Engineer: An arginine stands on one of the target's helices, its positive charge right beside a patch of leucines. The target is a DUF4160 domain-containing protein from Negativicutes, and the binder is a nanobody, numbered sequentially along its chain.

Target: MLYKLLGYTIYFWSGDAGEPVHVHVCQGRPTENATKIWVGERVILEHNKSKIPDADLLKILRFVSQNKKRIIEQWNKHFGI

Starting nanobody: DVQLVESGGGLVQAGGSLRVSCAASGRTDTLVSMGWFRQAPGKEREFVAAIMTFDGSTYYADSVKGRFTISRDSAKNTVYLQMNSLKPEDTAVYYCAATNPFDDDPLYGADDYNYWGQGTQVTVSS

Folding the sequences together gives this model.
């Protein structure tokens, strides 16, 4: 778990190794339908399968965008890259 | 992926009005901005208007403020541009554009947009 925001959990898995940097977003505990956001030079919503409401999704995208350097650093530290 | 199809272009007298539409299909639920650009002969493509998909905020080029209105029917993934008080200098091909990279700031540059329609001609006669 990286962050909690507005009752949502923002995280990545150990099983995400080898993929481009991204986070999952879910309400409550992690699920396989968690919303997925790519984190790089740009922040890109891959999908919103957990159907986060637009107002909350905007706040989450802003938060991820504002913290993208820290998220990338945490990813790289976790996977030793 | 995402396809954009414009409609509603045509010939109109100066001072008149015209409404153009853009229907989006495909993976539209990840789009963060939709908007309109235009290109007159011999000129570069220029920003006209955009709407942010998540909060409905609208943005306009100074040259069209007060005359043009962008709106969205989110149920149909359709974006509209209502053009009033048209001038001959509004004559251009109007392109619908959309993008999925998120930015907190409004996206005014053509390079910020990933998806483009084929364009619809708007001609304003004097």
């Amino acid at each position: 778990m990286l962050y909690k925001l507005l009752g949502y959990t923002i995280y990545f898995w150990s099983g995400d190794a080898g993929e481009p940097v991204h986070v999952h977003v879910c309400q409550g505990r992690p699920t396989e339908n968690a919303t997925k956001i790519w984190v790089g030079e740009r922040v890109i919503l891959e999908h919103n399968k957990s159907k986060i409401p637009d107002a909350d999704l905007l706040k989450i995208l802003r938060f991820v965008s504002q913290n993208k350097k820290r998220i990338i650093e945490q990813w790289n530290k976790h996977f030793g890259i | 992926d995402v396809q954009l199809v414009e409609s509603g272009g045509g010939l109109v007298q100066a001072g008149g009005s015209l409404r153009v539409s853009c229907a989006a299909s495909g993976r539209t639920d990840t789009l963060v901005s939709m908007g309109w650009f235009r290109q007159a002969p011999g000129k570069e493509r220029e920003f006209v208007a955009a709407i942010m998909t998540f909060d409905g905020s609208t943005y306009y080029a100074d040259s069209v403020k007060g005359r043009f209105t962008i709106s969205r029917d989110s149920a149909k993934n359709t974006v509209y541009l209502q053009m009033n008080s048209l001038k001959p200098e509004d004559t251009a091909v109007y392109y619908c554009a959309a993008t999925n990279p998120f930015d907190d700031d409004p996206l005014y540059g053509a390079d910020d947009y990933n998806y483009w329609g084929q364009g619809t001609q708007v001609t304003v006669s004097s």

Analyst: Every structure and outcome here is inferred by computation, not observed. The starting design is the reference until a variant outranks it.

Engineer: The first round puts isoleucine in place of the binder's Arg27, in CDR1, and asparagine in place of Phe54, in CDR2. What do the originals touch?

Analyst: Arg27 makes a salt bridge and a backbone hydrogen bond with target Glu46. Phe54 rests against the target's helical Asp54, Leu57, Leu58 and Leu61. The variant ranks far lower, with no reliable placement on the target. Either loss could be responsible.

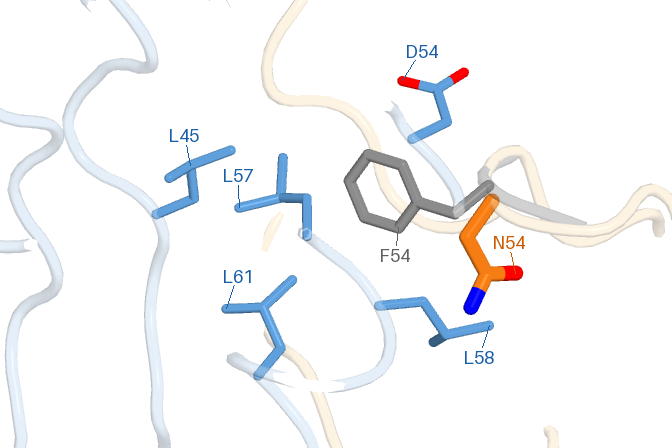
Asparagine replacing Phe54, overlaid on the earlier pose near target Leu57, Leu58 and Leu61, with the old side chain gray, the new orange and the target blue. In every panel, a dashed line is a polar contact in that particular model; only those that persist from model to model count as bonds in the text.

Engineer: What about isoleucine in place of Phe54, with tyrosine in place of neighboring Asp55?

Analyst: Both originals lie against target Leu58. Again the design ranks far lower, and its position is uncertain. Isoleucine is hydrophobic, so shape may matter, though the tyrosine could equally be at fault.

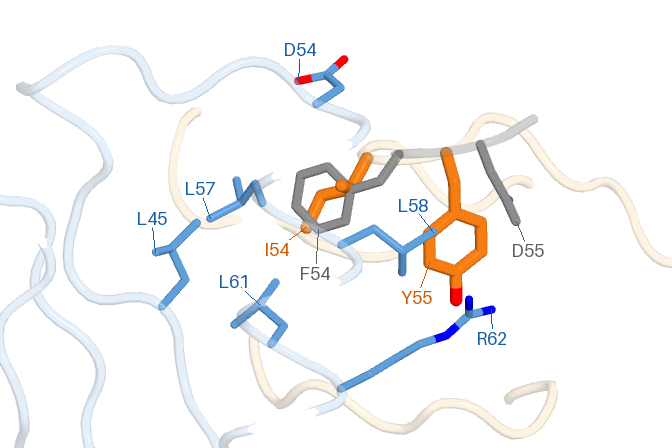
Isoleucine and tyrosine at binder positions 54 and 55, with target Leu58, Leu61 and Arg62.

Engineer: And asparagine in place of Phe54 alone?

Analyst: That removes only the ring covering the leucine patch. It ranks far lower, with no dependable pose. A small polar amide probably covers those greasy side chains poorly.

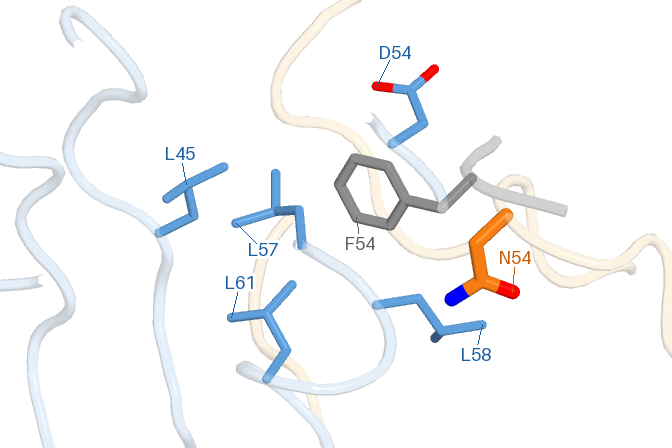
Asparagine replacing Phe54 beside target Leu57, Leu58 and Leu61.

Engineer: Suppose we pair isoleucine in place of Arg27 with glycine in place of Asp104, in CDR3.

Analyst: Those form salt bridges with target Glu46 and Arg62, respectively. This ranks lower. Neither replacement keeps a steady contact, and although binder Asp55 picks up Arg62, that apparently does not cover the losses.

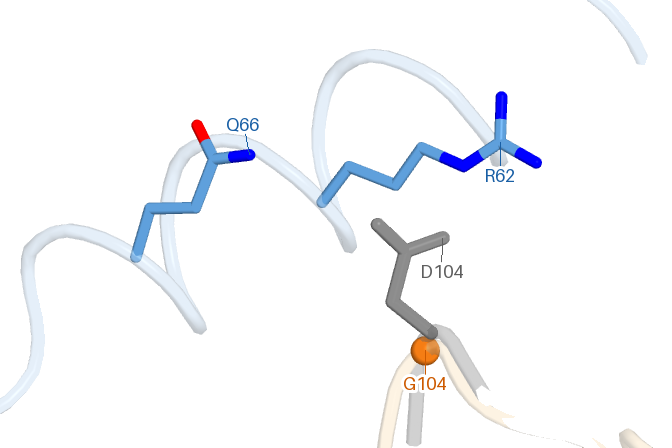
Glycine replacing Asp104 near target Arg62 and Gln66.

Engineer: How about isoleucine in place of Thr53 and tyrosine in place of Asp112?

Analyst: Thr53 only grazes target Asp54, and Asp112 grazes target Arg42. The pair ranks lower. Ile53 has no stable contact, Tyr112 still just brushes Arg42, and binder Phe102 loses its packing against target Val43. Removing a negative charge near Arg42 may contribute.

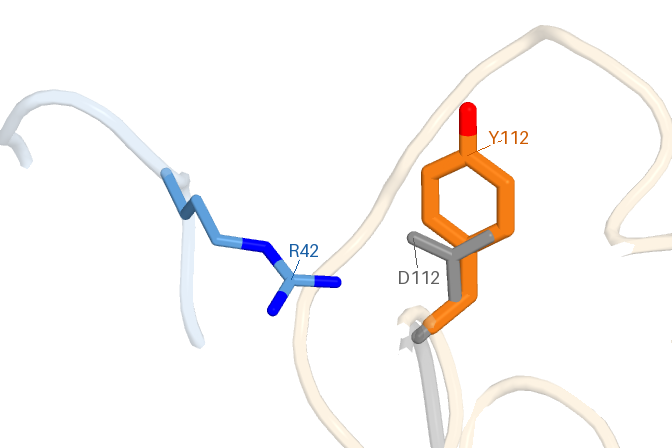
Tyrosine replacing Asp112 near target Arg42.

Engineer: What happens with isoleucine in place of Asp29, in CDR1?

Analyst: Asp29 makes only glancing contact with target Leu45. The ranking falls far lower, and no trustworthy pose emerges. So faint a contact does not explain that; the loop's shape may be affected.

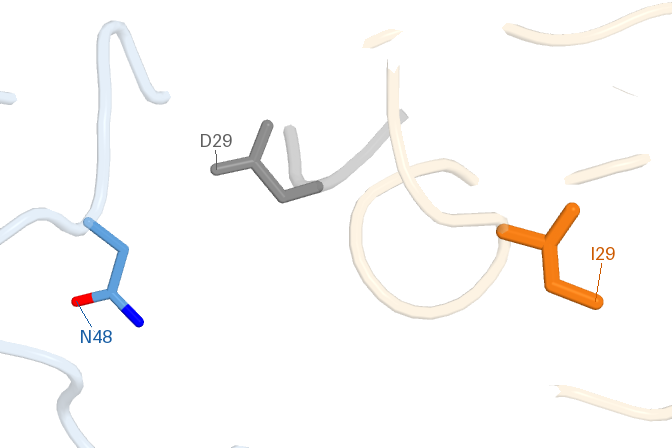
Isoleucine replacing Asp29, overlaid on the earlier pose near target Asn48.

Engineer: Consider glutamate in place of Phe102, in CDR3.

Analyst: Phe102 hydrogen-bonds backbone to backbone with target Val43, and nestles among Val43, Leu58, Leu61, Arg62 and Ser65. Glutamate ranks far lower, leaving the placement unresolved. Even with Arg62 nearby, burying a charge in this largely hydrophobic spot is probably costly.

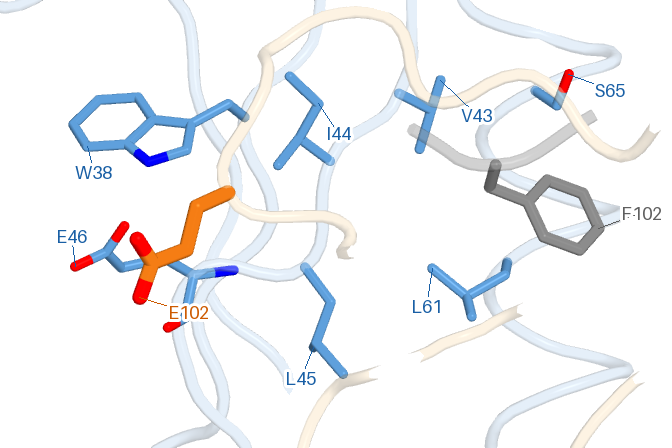
Glutamate replacing Phe102, overlaid on the earlier pose near target Val43, Leu61 and Ser65.

Engineer: Now leucine in place of Phe54, and valine in place of Ala110.

Analyst: Phe54 covers the leucine patch, while Ala110, in CDR3, has no regular target contact. This ranks higher and becomes the reference. Leu54 meets target Asp54, Leu57 and Leu58 but gives up Leu61, and Val110 stays clear. Leucine plausibly fits the patch well, but the two substitutions share the credit.

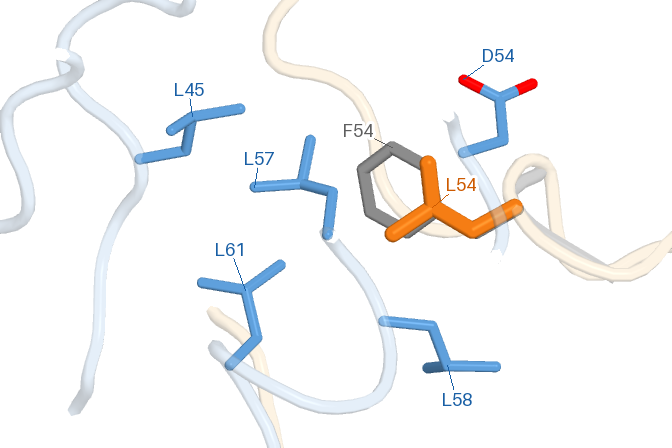
Leucine replacing Phe54 beside target Asp54, Leu57, Leu58 and Leu61.

Engineer: On that design, what does leucine in place of Thr53 do?

Analyst: The threonine just brushes target Asp54. The ranking is about level, so the reference stays. Leucine brushes the same residue, apparently finding nothing more to pack against.

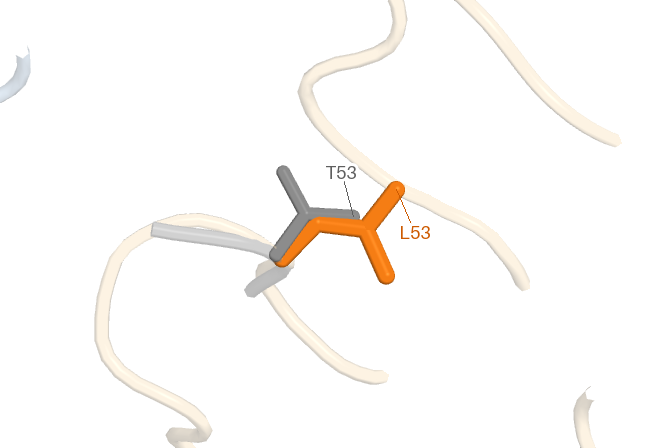
Leucine replacing the binder's Thr53, with no target residue close enough to draw.

Engineer: Take proline in place of Asp29 and asparagine in place of Asp104.

Analyst: Asp29 skims target Leu45, and Asp104 pairs with target Arg62. Together they rank lower. Pro29 packs against target Ile44, while Asn104 only skims Arg62, Ser65 and Gln66. A neutral amide cannot keep the salt bridge, a likely cost, though proline may also matter.

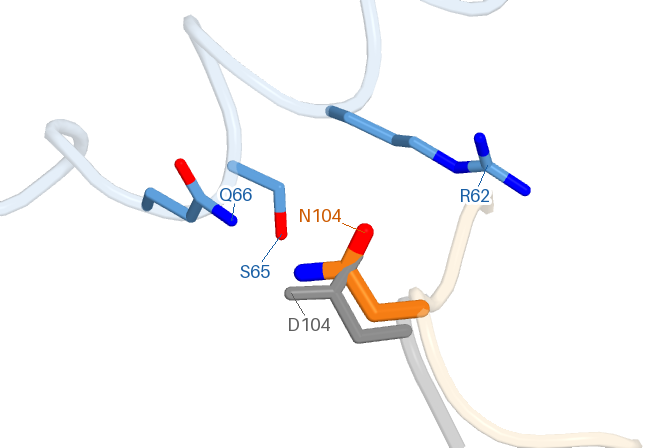
Asparagine replacing Asp104 near target Arg62, Ser65 and Gln66.

Engineer: And isoleucine in place of Phe102?

Analyst: Here the ring contacts target Leu58, Leu61, Arg62 and Ser65. Isoleucine ranks far lower. It keeps the backbone bond to target Val43 but packs only against Val43 and Leu61. Binder Asn100 gains contact with target Ile44, while Asp104 loses its salt bridge. A branched side chain seems a poor stand-in for the broad, flat ring.

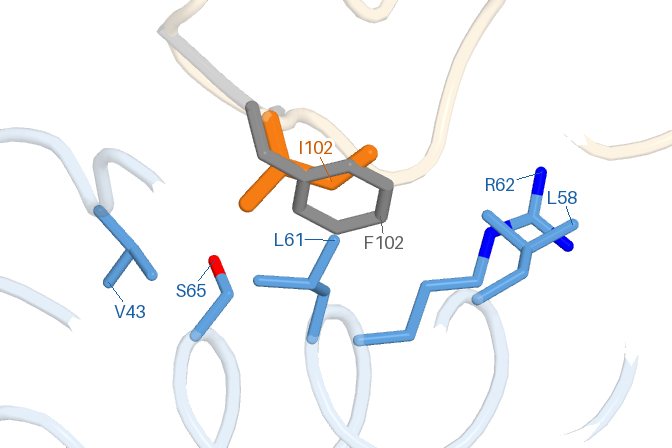
Isoleucine replacing Phe102 among target Val43, Leu58, Leu61, Arg62 and Ser65.

Engineer: This round has isoleucine in place of Asp29, leucine in place of Pro101, glycine in place of Phe102 and glutamate in place of Asp104.

Analyst: On the target, Asp29 grazes Leu45, Pro101 lies on Arg42 and Ile44, Phe102 lies against the helix, and Asp104 pairs with Arg62. The combination ranks lower. Ile29 grazes Glu46, Leu101 keeps proline's partners, Gly102 makes only backbone bonds to Val43 and Ser65, and Glu104 turns to Gln66.

Elsewhere, binder Arg27 lets go of Glu46, Asp55 pairs with Arg62, and Asn100 bonds to Leu45's backbone. Those new bonds may cushion the missing ring, but no single effect can be separated.

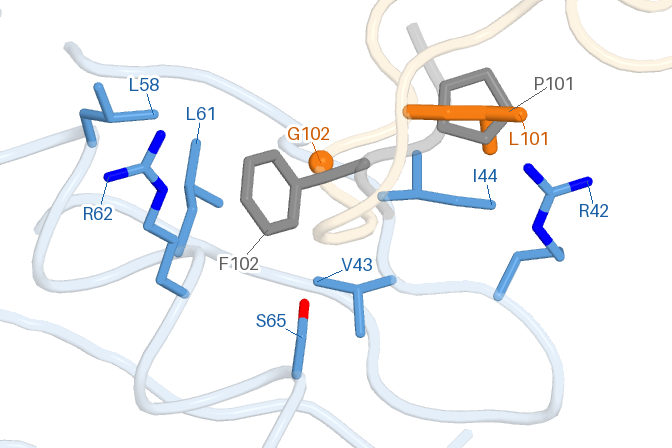
Glycine at binder position 102 and leucine at 101, with target Arg42, Val43, Ile44 and Ser65.

Engineer: What of valine in place of Leu54?

Analyst: That leucine sits against target Asp54, Leu57 and Leu58. Valine ranks far lower, with no convincing pose. It is shorter and, like isoleucine, branches next to the backbone, which may keep it from settling into the patch.

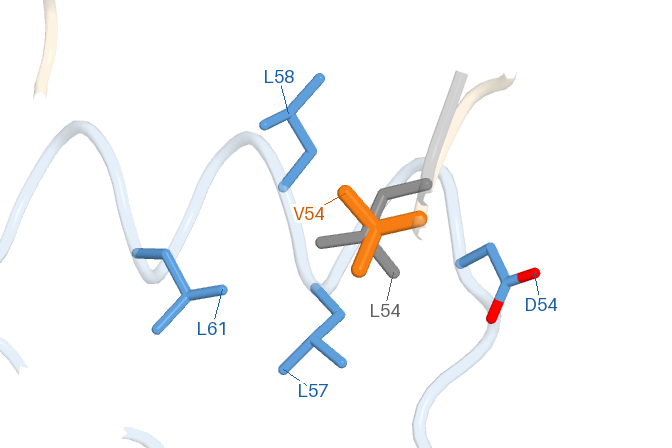
Valine replacing Leu54 near target Asp54, Leu57, Leu58 and Leu61.

Engineer: Then take asparagine in place of Arg27, glutamate in place of Asp29, tyrosine in place of Leu54 and alanine in place of Phe102.

Analyst: Arg27 holds target Glu46, Asp29 skims Leu45, and the other two pack against the helix. Far lower is where this ranks, and the binder has no settled position. Losing the Phe102 ring is a plausible cause, though it is not isolated.

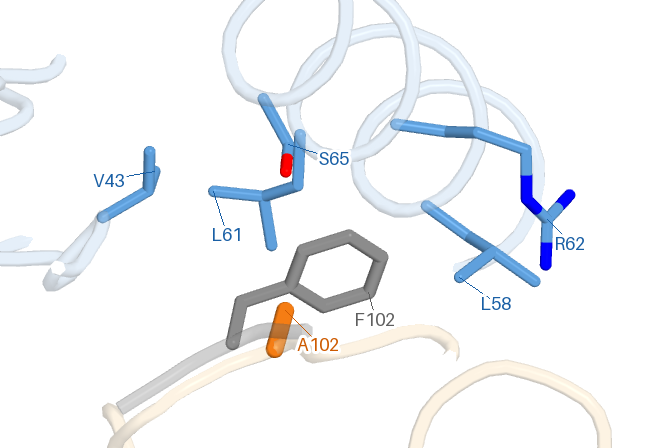
Alanine replacing Phe102, overlaid on the earlier pose near target Val43, Leu58 and Leu61.

Engineer: How about alanine in place of Arg27, serine in place of Thr30, tyrosine in place of Leu54 and methionine in place of Pro101?

Analyst: Their target partners are Glu46 for Arg27, Leu45 for Thr30, the leucine patch for Leu54, and Arg42 and Ile44 for Pro101. This set ranks higher, and all four carry into the new reference. Ala27 makes no steady contact, Ser30 brushes Leu45, Glu46 and His47, Tyr54 extends to Leu61, and Met101 lies on Arg42.

Binder Asp29 now packs against target Asn48 and bonds to its backbone, and Asn100 gains a backbone-to-backbone bond with Leu45. Perhaps the loops settle better along the target's strand, since replacing proline frees the CDR3 backbone. The Arg27 salt bridge, at least, is dispensable here.

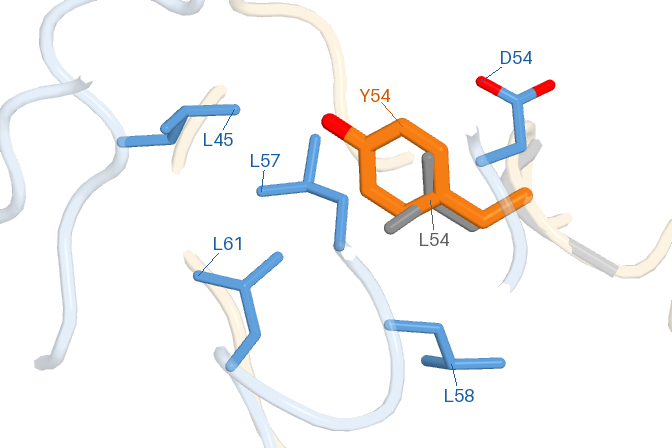
Tyrosine replacing Leu54 beside target Leu45, Leu57, Leu58 and Leu61.

Engineer: From there, what does leucine in place of Asp55 give?

Analyst: Asp55 leans on target Leu58. Leucine ranks lower. It keeps that contact, but binder Asn100 loses a hydrogen bond to the backbone of target Leu45. With Arg62 close by, this spot may suit an acid better than a hydrocarbon.

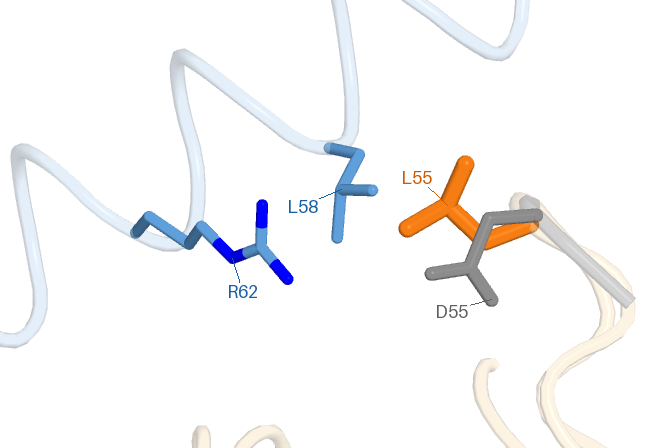
Leucine replacing Asp55 near target Leu58 and Arg62.

Engineer: Consider glutamine in place of Tyr54, glutamate in place of Asp55, histidine in place of Asn100 and lysine in place of Asp111.

Analyst: On the target, Tyr54 covers the leucines, Asp55 meets Leu58, Asn100 bonds to Leu45 through both backbone and side chain, and Asp111 grazes Arg42. The result ranks far lower. Gln54 loses Leu61, while Glu55 keeps Leu58 and adds a salt bridge to Arg62. His100 packs on Ile44 but retains only the backbone bond to Leu45, and Lys111 has no lasting contact. A polar group on the leucines and a lost hydrogen bond are both suspects.

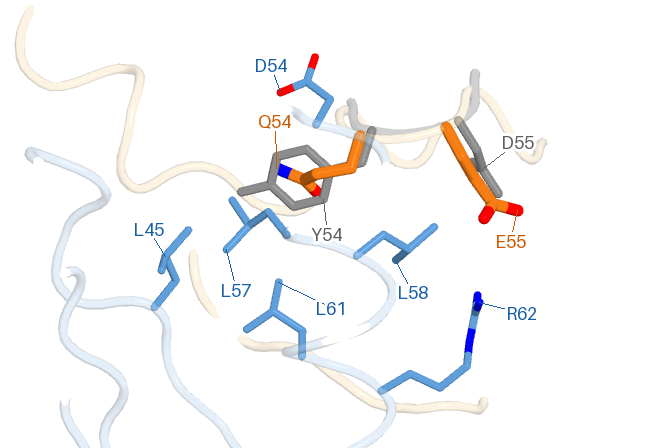
Glutamine and glutamate at binder positions 54 and 55, with target Leu57, Leu58, Leu61 and Arg62.

Engineer: And leucine in place of Tyr54, alone?

Analyst: The tyrosine spans target Asp54, Leu57, Leu58 and Leu61. Leucine ranks higher, making this the reference. It gives up Leu61, but binder Met101 gains packing against target Ile44, and Asp104 against Arg62. The smaller side chain may let CDR3 sit closer. It also suggests that the earlier four-way gain came despite the tyrosine.

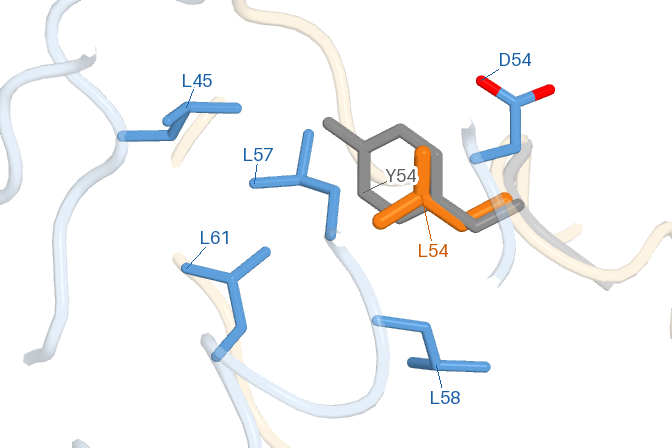
Leucine replacing Tyr54 beside target Asp54, Leu57, Leu58 and Leu61.

Engineer: What about tyrosine in place of Ser30, with glutamate in place of Asp104?

Analyst: Ser30 lightly touches target Leu45, Glu46 and His47, and Asp104 packs and pairs with Arg62. The variant ranks lower. Tyr30 rests on Glu46 and His47, and Glu104 trades Arg62 for Gln66. Binder Asp29, Val32 and Met101 lose their packing against Asn48, Leu45 and Arg42, respectively. The ring may crowd CDR1, and glutamate may be too long for the salt bridge.

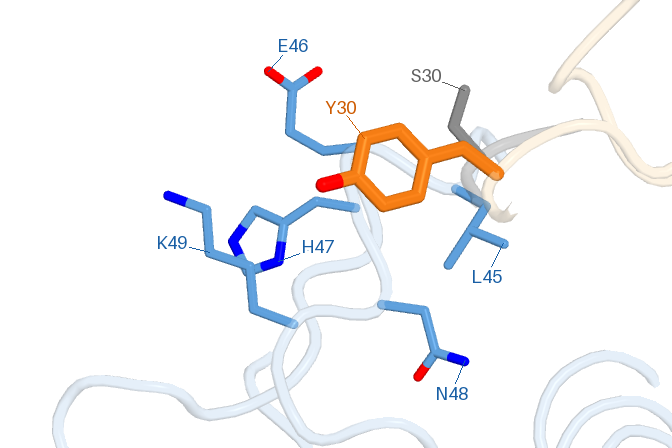
Tyrosine replacing Ser30 near target Leu45, Glu46, His47 and Asn48.

Engineer: Which design comes out on top?

Analyst: The one carrying Ala27, Ser30, Leu54, Met101 and Val110. It ranks far higher than the start, and its interface is predicted with confidence.

Final nanobody: DVQLVESGGGLVQAGGSLRVSCAASGATDSLVSMGWFRQAPGKEREFVAAIMTLDGSTYYADSVKGRFTISRDSAKNTVYLQMNSLKPEDTAVYYCAATNMFDDDPLYGVDDYNYWGQGTQVTVSS

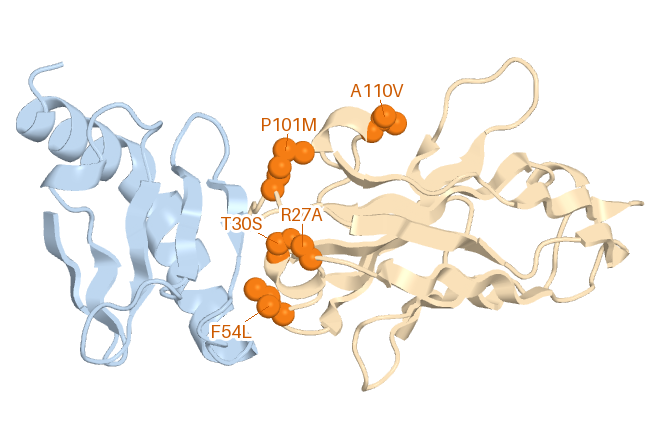
The final complex, with the target pale blue, the binder pale orange and side chains that differ from the start as orange spheres.

Engineer: So what does this target want from a binder?

Analyst: The predictions favor two hydrophobic anchors. One is phenylalanine at binder position 102, between target Val43 and the helix. The other is leucine at 54, against Leu57 and Leu58, where an aromatic ring is also tolerated.

Around them, they favor aspartates: at 104 and 112 to pair with target Arg62 and Arg42, at 55 beside Leu58, and at 29 to bond with the backbone of Asn48 and Lys49. Along the target's strand, binder Asn100 hydrogen-bonds to Leu45, Val32 packs against it, and Met101 covers Arg42 and Ile44. Small residues at 27 and 30 are accommodated, though neither is tested alone.

They argue against polar or beta-branched side chains at 54, against giving up the ring at 102, and against isoleucine at 29 or leucine at 55. Every variant that replaces Asp104 also ranks lower, though always alongside other substitutions.